# Antibody mutations at the N-terminal face of a phage replication protein

The surface covered by the binder, an antibody Fv, lay on a phage replication protein from Lactobacillales. It comprised the target's N-terminal loop, the helix following it and part of a later helix, mixing exposed backbone with hydrophobic and charged side chains.

Target sequence: MAITVKKELFMLALVTEPNVRKAYEKANISNNTAYKWLNDKEFQSAFTQFKREMMRATTARLQSHTTNAVDVLSKIMVDENAPANARVQSVRTILEYAYKGIELEDISERVERLERNLINDD

Starting Fv: VH: QVQLQESGAEVMKPGASVKISCKATGYTFTKYAMEWVKQRPGHGLEWIGEIDPDDGSAYYNEKFKGKATFTADTSSNTAYMQLSSLTSEDSAVYYCARFQFGNFYWGQGTTLTVSS VL: DIELTQSPATLSVTPGDSVSLSCRASQSVSDFLHWYQQKSHESPRLLIKYATQSISGIPSRFSGSGSGTDFTLSINSVETEDFGMYFCQQLYDDVLTFGGGTKLEIK

The two are predicted to dock like this:
């Protein structure tokens, strides 16, 4: 089963619409076609990949806003005229998410190393 | 590597029909749709439609229904687009392209000239 | 049909300049917008997918931004090999459409 523009449109509709019926109506395909595709293993694999691509794009957009958010927090943190509770909360927020970022990078590097070793071992 | 080799340039008279071929190499032909795109100078790109080469099912942009017909030959890994009842408006470069998740892998293009 | 309007139609620059190319959709396409480069006598090449995602083998000087209706392709420090046509393309509804293109040319 080939990956087509229509199948990708149906995948998009499956993510954005509340149910399968509204999804295949939006993609302008029949009920029978929709369930044929949903039960196809190649379609299921492609849909998983499609959801990953969508999540990557959403993550990239969130990451672009993070720089502005850090700038705002940093300005509050160093502003001696800002309320003390706001300054403390800015420090806590920066430290908390910096640590979470380091943890995610460590996990990502470990996963990549394990995947490389499995490819090279045998 | 993916390669799409289209047939050579065509010069046709109004009212005729033409069949443009697109030979695919470097991937499993039946796993990806073949797309067709029209490009006229100064008019940009228009999506004509697609064919699923596995089952031969095709989808056409409404603007090209009755103008374009898609077929695929899995024994030669070749997709075809036939254009009927040619007019000067059909003069353009026609691309075949393989679709994969928002991505087109393009052929070199086929120039069609329709002149009286 | 979702219409994509690219501006400017032509952008004349000197190598080393940084530039931004605009693509505006007539209605929201969320993040489902892609950017292509087409050099003279060549087929289009994918530069950016899903508005912001980089493509393996594409120089890092190319980046995409935007969502919804307003999208930007940025080229940081244009090189001589970058001159050519640039198209945006959407796949959000039933009919796939392309923008009219921006020609990037040497000043």
């Amino acid at each position: 089963m080939a990956i087509t523009v229509k199948k990708e449109l149906f995948m998009l509709a499956l993510v954005t619409e509340p149910n399968v019926r509204k999804a295949y109506e939006k993609a302008n395909i029949s009920n029978n076609t929709a369930y044929k595709w949903l039960n196809d293993k190649e379609f299921q694999s492609a849909f998983t990949q499609f959801k990953r691509e969508m999540m990557r794009a959403t993550t990239a957009r969130l990451q672009s806003h993070t720089t502005n958010a850090v700038d705002v927090l940093s300005k509050i943190m160093v502003d001696e005229n800002a309320p003390a509770n706001a300054r403390v909360q800015s420090v806590r927020t920066i430290l908390e998410y910096a640590y979470k970022g380091i943890e995610l990078e460590d996990i990502s590097e470990r996963v990549e190393r394990l995947e490389r070793n499995l490819i090279n071992d045998d | 590597q993916v390669q799409l080799q289209e047939s050579g340039a065509e010069v046709m008279k109004p009212g005729a029909s033409v069949k443009i071929s697109c030979k695919a190499t470097g991937y499993t032909f039946t796993k990806y749709a073949m797309e067709w795109v029209k490009q006229r100078p100064g008019h940009g790109l228009e999506w004509i439609g697609e064919i699923d080469p596995d089952d031969g099912s095709a989808y056409y942009n409404e603007k090209f229904k009755g103008k374009a017909t898609f077929t695929a030959d899995t024994s030669s890994n070749t997709a075809y687009m036939q254009l009927s009842s040619l007019t000067s408006e059909d003069s353009a470069v026609y691309y075949c392209a393989r679709f994969q998740f928002g991505n087109f892998y393009w052929g070199q293009g086929t120039t069609l000239t329709v002149s009286s | 049909d979702i219409e994509l309007t690219q501006s400017p139609a032509t952008l004349s620059v000197t190598p080393g300049d940084s530039v931004s190319l605009s693509c505006r959709a007539s209605q929201s396409v969320s993040d489902f917008l892609h950017w292509y480069q087409q050099k003279s006598h060549e087929s289009p090449r994918l530069l950016i997918k899903y508005a912001t995602q980089s493509i393996s083998g594409i120089p890092s000087r190319f980046s995409g931004s935007g969502s919804g209706t307003d999208f930007t392709l940025s080229i940081n420090s244009v090189e001589t090999e970058d001159f050519g046509m640039y198209f945006c393309q959407q796949l959000y509804d039933d009919v796939l459409t392309f923008g009219g293109g921006t020609k990037l040319e040497i000043k």

All structures and binding effects were evaluated by computer modelling, and none was measured. Binder residues are marked HC (heavy chain) or LC (light chain) and numbered sequentially along each chain; unmarked residues belong to the target. Each trial was built on and compared with the incumbent, the best design so far.

## Trial 1: HC p.Phe101Leu + LC p.Asp93Trp

HC Phe101, in CDR-H3, rested against Ala46, Gln49 and Phe50, while LC Asp93, in CDR-L3, grazed Leu9. With these mutations, the binder was predicted to hold the target more firmly, and it became the incumbent.

HC Leu101 kept Phe50 and hydrogen-bonded to Glu8 through its backbone. LC Trp93 lay against Lys26, which also gained a hydrogen bond from the LC Tyr92 backbone. Either mutation could have been responsible.

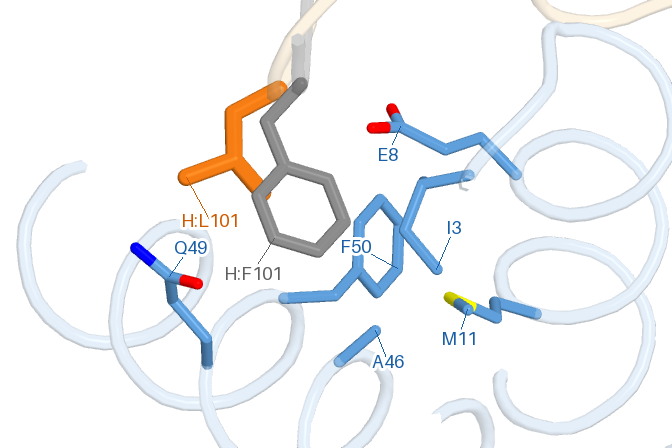
HC p.Phe101Leu near Glu8 and Phe50, with the old side chain gray, the new one orange and target residues blue. These views use one predicted model apiece and draw its polar contacts as dashes; only those that persist from model to model count as bonds in the text.

## Trial 2: HC p.Phe99Arg + HC p.Leu101His

HC Phe99 covered Thr4, Val5 and Glu8, and HC Leu101 touched Glu8 and Phe50. The computed outcome was a large loss of binding.

No reliable pose emerged. Placing a charge against hydrophobic Val5 was plausibly costly, though the mutations were not separated.

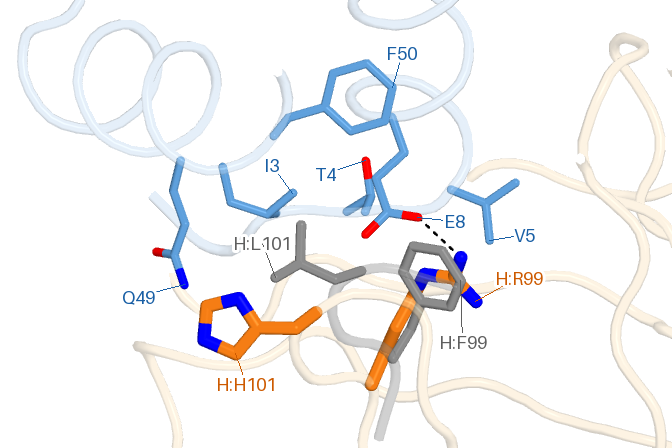
HC p.Phe99Arg + HC p.Leu101His near Val5, Glu8 and Phe50.

## Trial 3: HC p.Leu101Phe + LC p.Tyr92Met

HC Leu101 contacted Glu8 and Phe50; LC Tyr92 contacted Leu12 and Lys26. Relative to the incumbent, the mutations weakened the predicted association.

HC Phe101 recovered its original contacts without the Glu8 hydrogen bond, and LC Met92 retained only Leu12. The missing backbone bonds may have mattered.

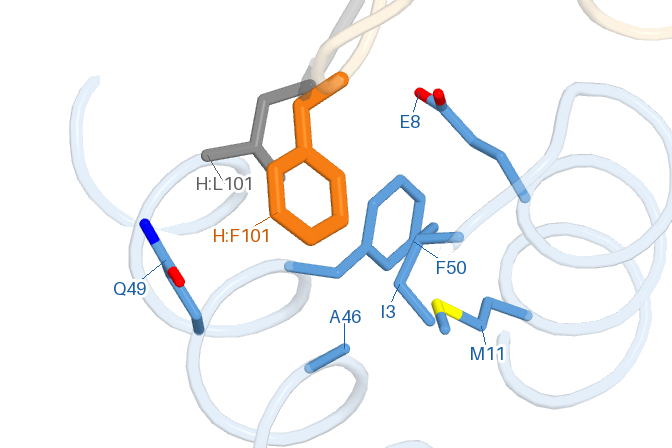
HC p.Leu101Phe near Glu8, Ala46, Gln49 and Phe50.

## Trial 4: LC p.Tyr50Ile + LC p.Thr52Arg

In CDR-L2, LC Tyr50 leaned on Glu53 and Ala57, and LC Thr52 skimmed Arg61. Of the two designs, the better predicted binder was the incumbent.

LC Ile50 hardly reached Ala57, while LC Arg52 pressed against Arg61. Lost packing and repulsion between positive charges were both likely costs.

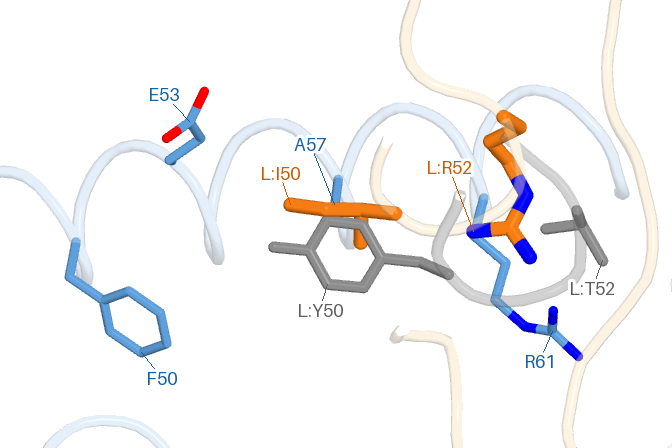
LC p.Tyr50Ile + LC p.Thr52Arg near Glu53, Ala57 and Arg61.

## Trial 5: HC p.Asp54Trp + LC p.Gln53Tyr

HC Asp54, in CDR-H2, hydrogen-bonded to the Met1 backbone but sat near negatively charged Glu42. LC Gln53 touched Ala57. The variant's predicted affinity held roughly steady, and the incumbent stayed.

HC Trp54 kept only packing against Met1, LC Tyr53 spread over Arg56, Ala57 and Ala60, and HC Leu101 lost Phe50. Gains and losses apparently cancelled.

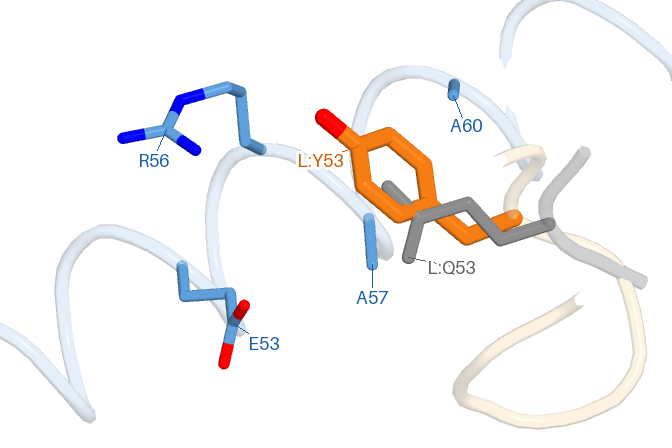
LC p.Gln53Tyr near Arg56, Ala57 and Ala60.

## Trial 6: HC p.Glu50Tyr + HC p.Leu101His

HC Glu50 touched Thr4 and hydrogen-bonded to the backbone of Val5 and Lys6; HC Leu101 met Glu8 and Phe50. With these mutations, the modelled binder held the target more firmly and became the incumbent.

The pose shifted. HC Tyr50 rested on Thr4, and HC His101 kept its predecessor's contacts while adding a hydrogen bond to Glu53. LC Asp31 gained a salt bridge to Lys26, although those to Lys7 and Glu42 disappeared. Histidine, both aromatic and polar, plausibly suited the Phe50 and Glu53 patch, which cast suspicion on HC Arg99 in trial 2.

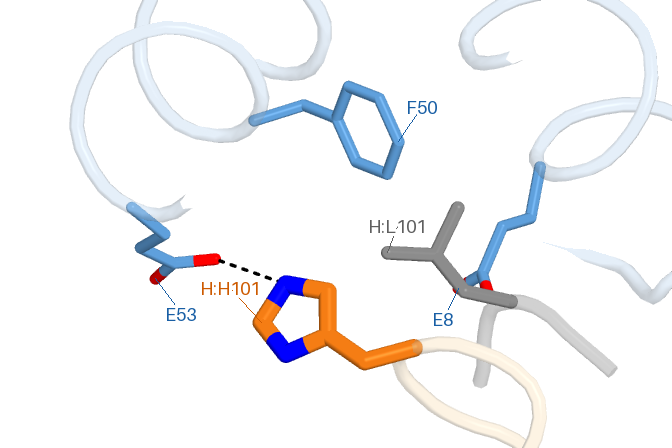
HC p.Leu101His near Glu8, Phe50 and Glu53, with the old binder laid onto the new pose.

## Trial 7: LC p.Phe32Tyr + LC p.Tyr50Val

LC Phe32, in CDR-L1, now lay against Leu9 and Lys26, and LC Tyr50 against Leu9 and Leu12. The predicted outcome was a large loss of binding.

LC Tyr32 added Ala27 and a hydrogen bond to the Leu9 backbone, but LC Val50 scarcely reached Leu12. Uncovering the two leucines probably outweighed those additions.

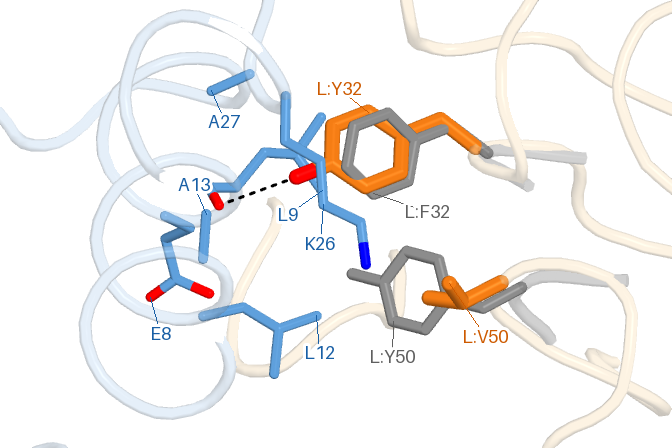
LC p.Phe32Tyr + LC p.Tyr50Val near Leu9, Leu12 and Lys26.

## Trial 8: LC p.Tyr50Lys + LC p.Tyr92Ser

LC Tyr50 covered Leu9 and Leu12. LC Tyr92 lay against Asn28, its backbone bonding to Lys6 and Asn28. Relative to the incumbent, the mutations weakened the computed association.

LC Ser92 preserved the bonds but not the packing. LC Lys50 lost Leu9 and approached Lys26, suggesting charge repulsion as well as poorer coverage.

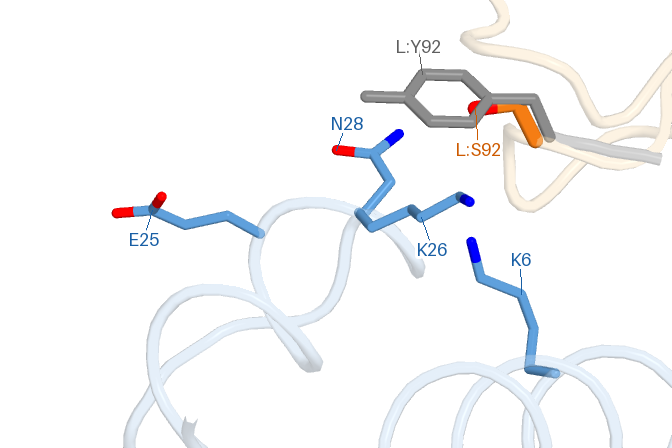
LC p.Tyr92Ser near Lys6 and Asn28.

## Trial 9: HC p.Asp52Phe + HC p.Phe99His

HC Asp52 hydrogen-bonded to the Ala2 backbone, and HC Phe99 covered Val5 and Glu8. Of the two designs, the better predicted binder was by far the incumbent.

The variant could not be placed with confidence. Phenylalanine cannot replace aspartate's hydrogen bond, and histidine may have been too polar for Val5.

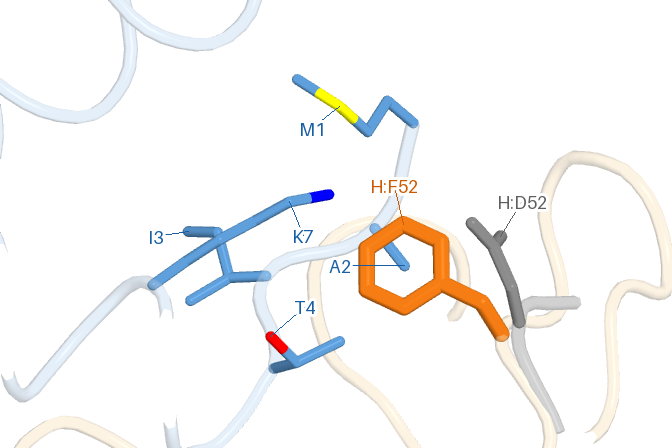
HC p.Asp52Phe near Met1, Ala2 and Thr4, with the variant laid onto the earlier design's pose.

## Trial 10: HC p.Thr30Ile + LC p.Asp31Phe

HC Thr30 brushed Ala2, while LC Asp31 formed the salt bridge with Lys26. The variant's predicted affinity declined sharply.

HC Ile30 still only brushed Ala2, but the pose moved and LC Phe31 landed on Arg61. Losing the salt bridge was the likelier cause.

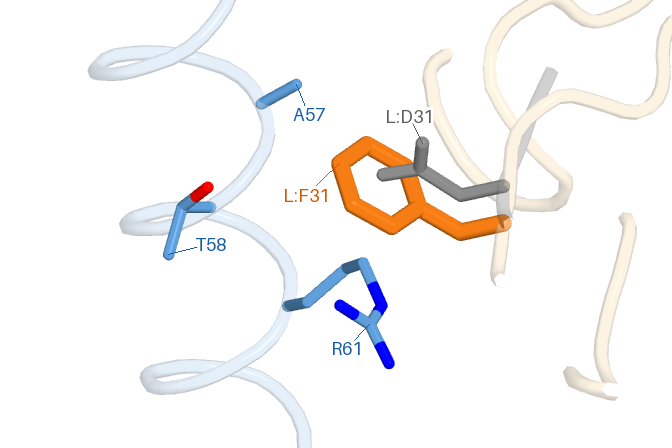
LC p.Asp31Phe near Ala57, Thr58 and Arg61, with the old binder laid onto the new pose.

## Trial 11: LC p.Asp31Tyr + LC p.Asp94Glu

LC Asp31 paired with Lys26, and LC Asp94 only just reached Lys6. With these mutations, the binder was predicted to hold the target much less firmly.

LC Glu94 gained a salt bridge to Lys6 and a hydrogen bond to Asn28. However, the pose moved again, LC Tyr31 met Arg61, and LC Phe32 left Leu9 and Lys26. The repetition suggested that LC Asp31 anchored the light chain.

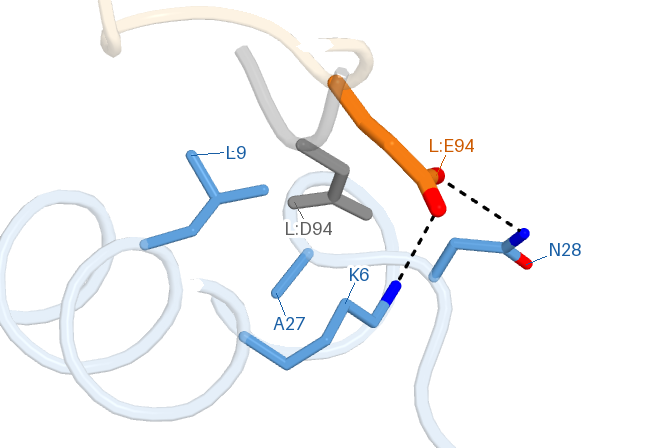
LC p.Asp94Glu near Lys6 and Asn28, with the old binder laid onto the new pose.

## Trial 12: HC p.Asp52Leu + HC p.Asp54Tyr

HC Asp52 and HC Asp54 hydrogen-bonded to the backbone of Ala2 and Met1, respectively. The computed outcome was a loss of binding.

Both bonds vanished: HC Leu52 merely rested on Ala2, and HC Tyr54 grazed Met1. Since trial 5 had tolerated losing HC Asp54, HC Asp52 seemed the more important.

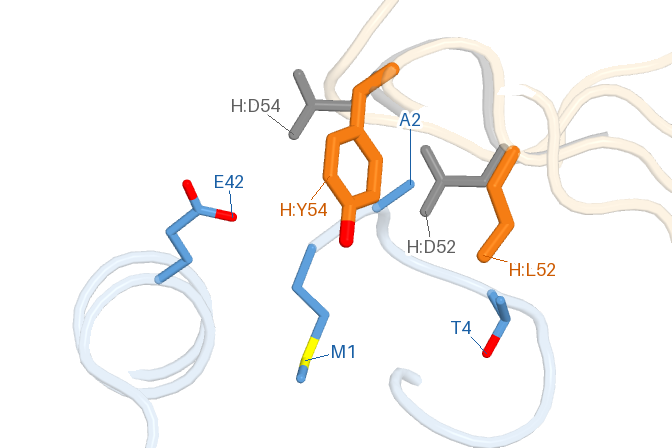
HC p.Asp52Leu + HC p.Asp54Tyr near Met1, Ala2 and Glu42.

## Trial 13: HC p.Tyr50Gly + LC p.Phe32Met

HC Tyr50 sat on Thr4, and LC Phe32 on Leu9 and Lys26. Relative to the incumbent, the mutations greatly weakened the predicted association.

HC Gly50 made no stable contact, and the pose shifted, taking LC Met32 to Leu12 and Met54. The backbone bonds from HC Lys31 and HC Ala33 to Ile3 broke. Removing the tyrosine may have left the N-terminal loop unsupported.

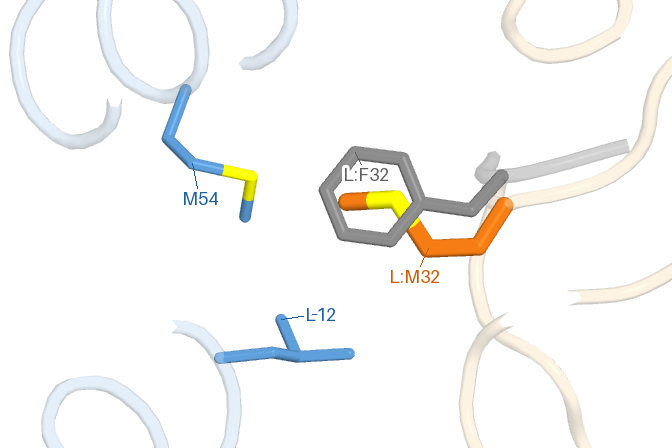
LC p.Phe32Met near Leu12 and Met54, with the old binder laid onto the new pose.

## Trial 14: HC p.Tyr32Leu + LC p.Phe32Leu

HC Tyr32, in CDR-H1, touched Ile3; LC Phe32 touched Leu9 and Lys26. Of the two designs, the better predicted binder was the variant, which became the incumbent.

HC Leu32 only skimmed Ala2 and Ile3, and LC Leu32 kept just Leu9. These reduced contacts did not explain the gain.

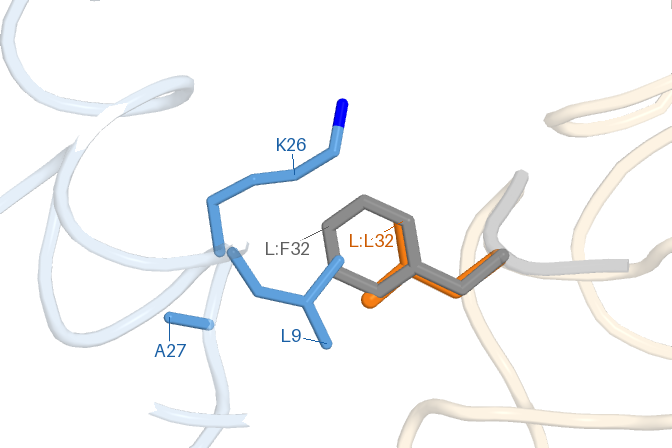
LC p.Phe32Leu near Leu9, Lys26 and Ala27.

## Trial 15: HC p.Phe99Trp + LC p.Asp94Tyr

HC Phe99 covered Val5 and Glu8, while LC Asp94 grazed Lys6. The variant's predicted affinity declined.

HC Trp99 kept both contacts and added a hydrogen bond to Glu8, and LC Tyr94 lay against Lys6. The contacts gave no clear reason, though extra bulk or the lost negative charge might have contributed.

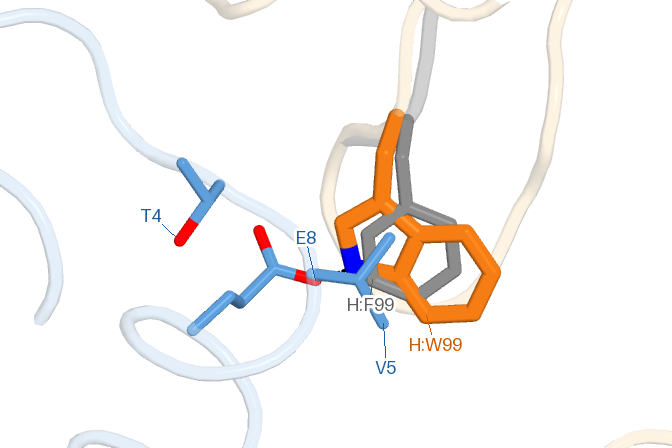
HC p.Phe99Trp near Thr4, Val5 and Glu8.

## Trial 16: HC p.Gly102Glu + LC p.Tyr92Asp

The HC Gly102 backbone bonded to Glu8, and LC Tyr92 engaged Lys6 and Asn28. With these mutations, the modelled binder held the target far less firmly.

The backbone bonds survived, HC Glu102 reached Leu12, and LC Asp92 added a bond to Asn28. Yet HC His101 lost Glu53 and LC Tyr50 lost Leu9. A carboxylate beside acidic Glu8 and hydrophobic Leu12 was probably unfavorable.

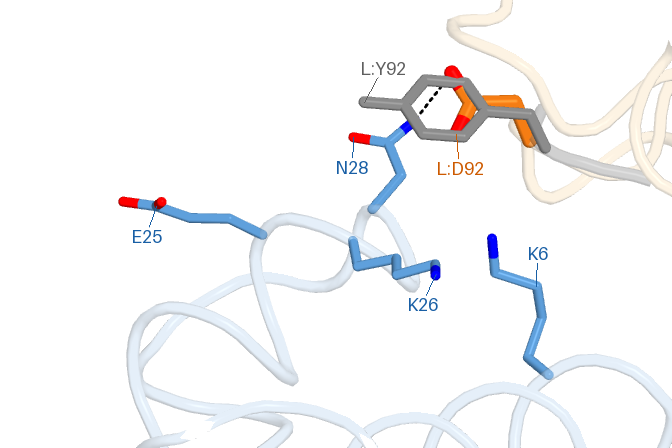
LC p.Tyr92Asp near Lys6, Glu25, Lys26 and Asn28.

## The final design

The best design came from trial 14 and carried HC p.Tyr32Leu + HC p.Glu50Tyr + HC p.Phe101His + LC p.Phe32Leu + LC p.Asp93Trp. It was predicted to bind far better than the starting Fv, with a confidently modelled interface.

Final Fv: VH: QVQLQESGAEVMKPGASVKISCKATGYTFTKLAMEWVKQRPGHGLEWIGYIDPDDGSAYYNEKFKGKATFTADTSSNTAYMQLSSLTSEDSAVYYCARFQHGNFYWGQGTTLTVSS VL: DIELTQSPATLSVTPGDSVSLSCRASQSVSDLLHWYQQKSHESPRLLIKYATQSISGIPSRFSGSGSGTDFTLSINSVETEDFGMYFCQQLYWDVLTFGGGTKLEIK

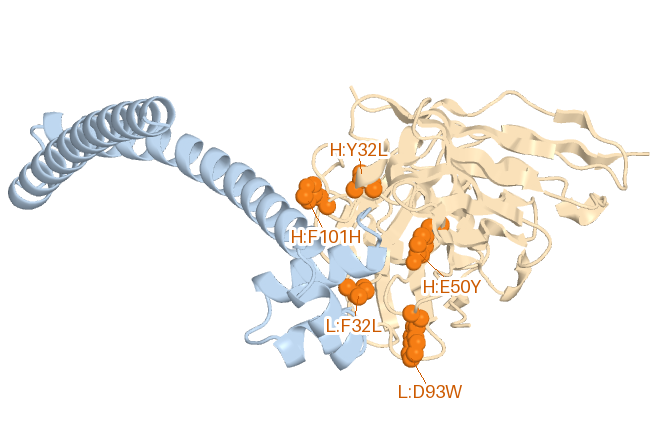
The whole final complex, with the target pale blue, the binder pale orange and side chains that differ from the start as orange spheres.

## What this target wanted from a binder

Because mutations came in pairs, preferences at single positions remained inferences. Along the N-terminal loop, the predictions favored backbone pairing of HC Lys31 and HC Ala33 with Ile3, a hydrogen-bonding HC Asp52 at Ala2, and HC Tyr50 against Thr4. On the following helix, they favored hydrophobic cover: HC Phe99 and HC Phe104 on Val5, LC Leu32 on Leu9, and LC Tyr50 across Leu9 and Leu12.

Polar partners completed the favored interface, with HC His101 at Phe50 and Glu53, the backbones of HC His101 and HC Gly102 at Glu8, LC Asp31 at Lys26, and LC Tyr92 at Lys6 and Asn28. The predictions argued against replacing HC Phe99 or either of those light-chain tyrosines, trading LC Asp31 for an aromatic residue, and bringing like charges near Glu8, Lys26 or Arg61.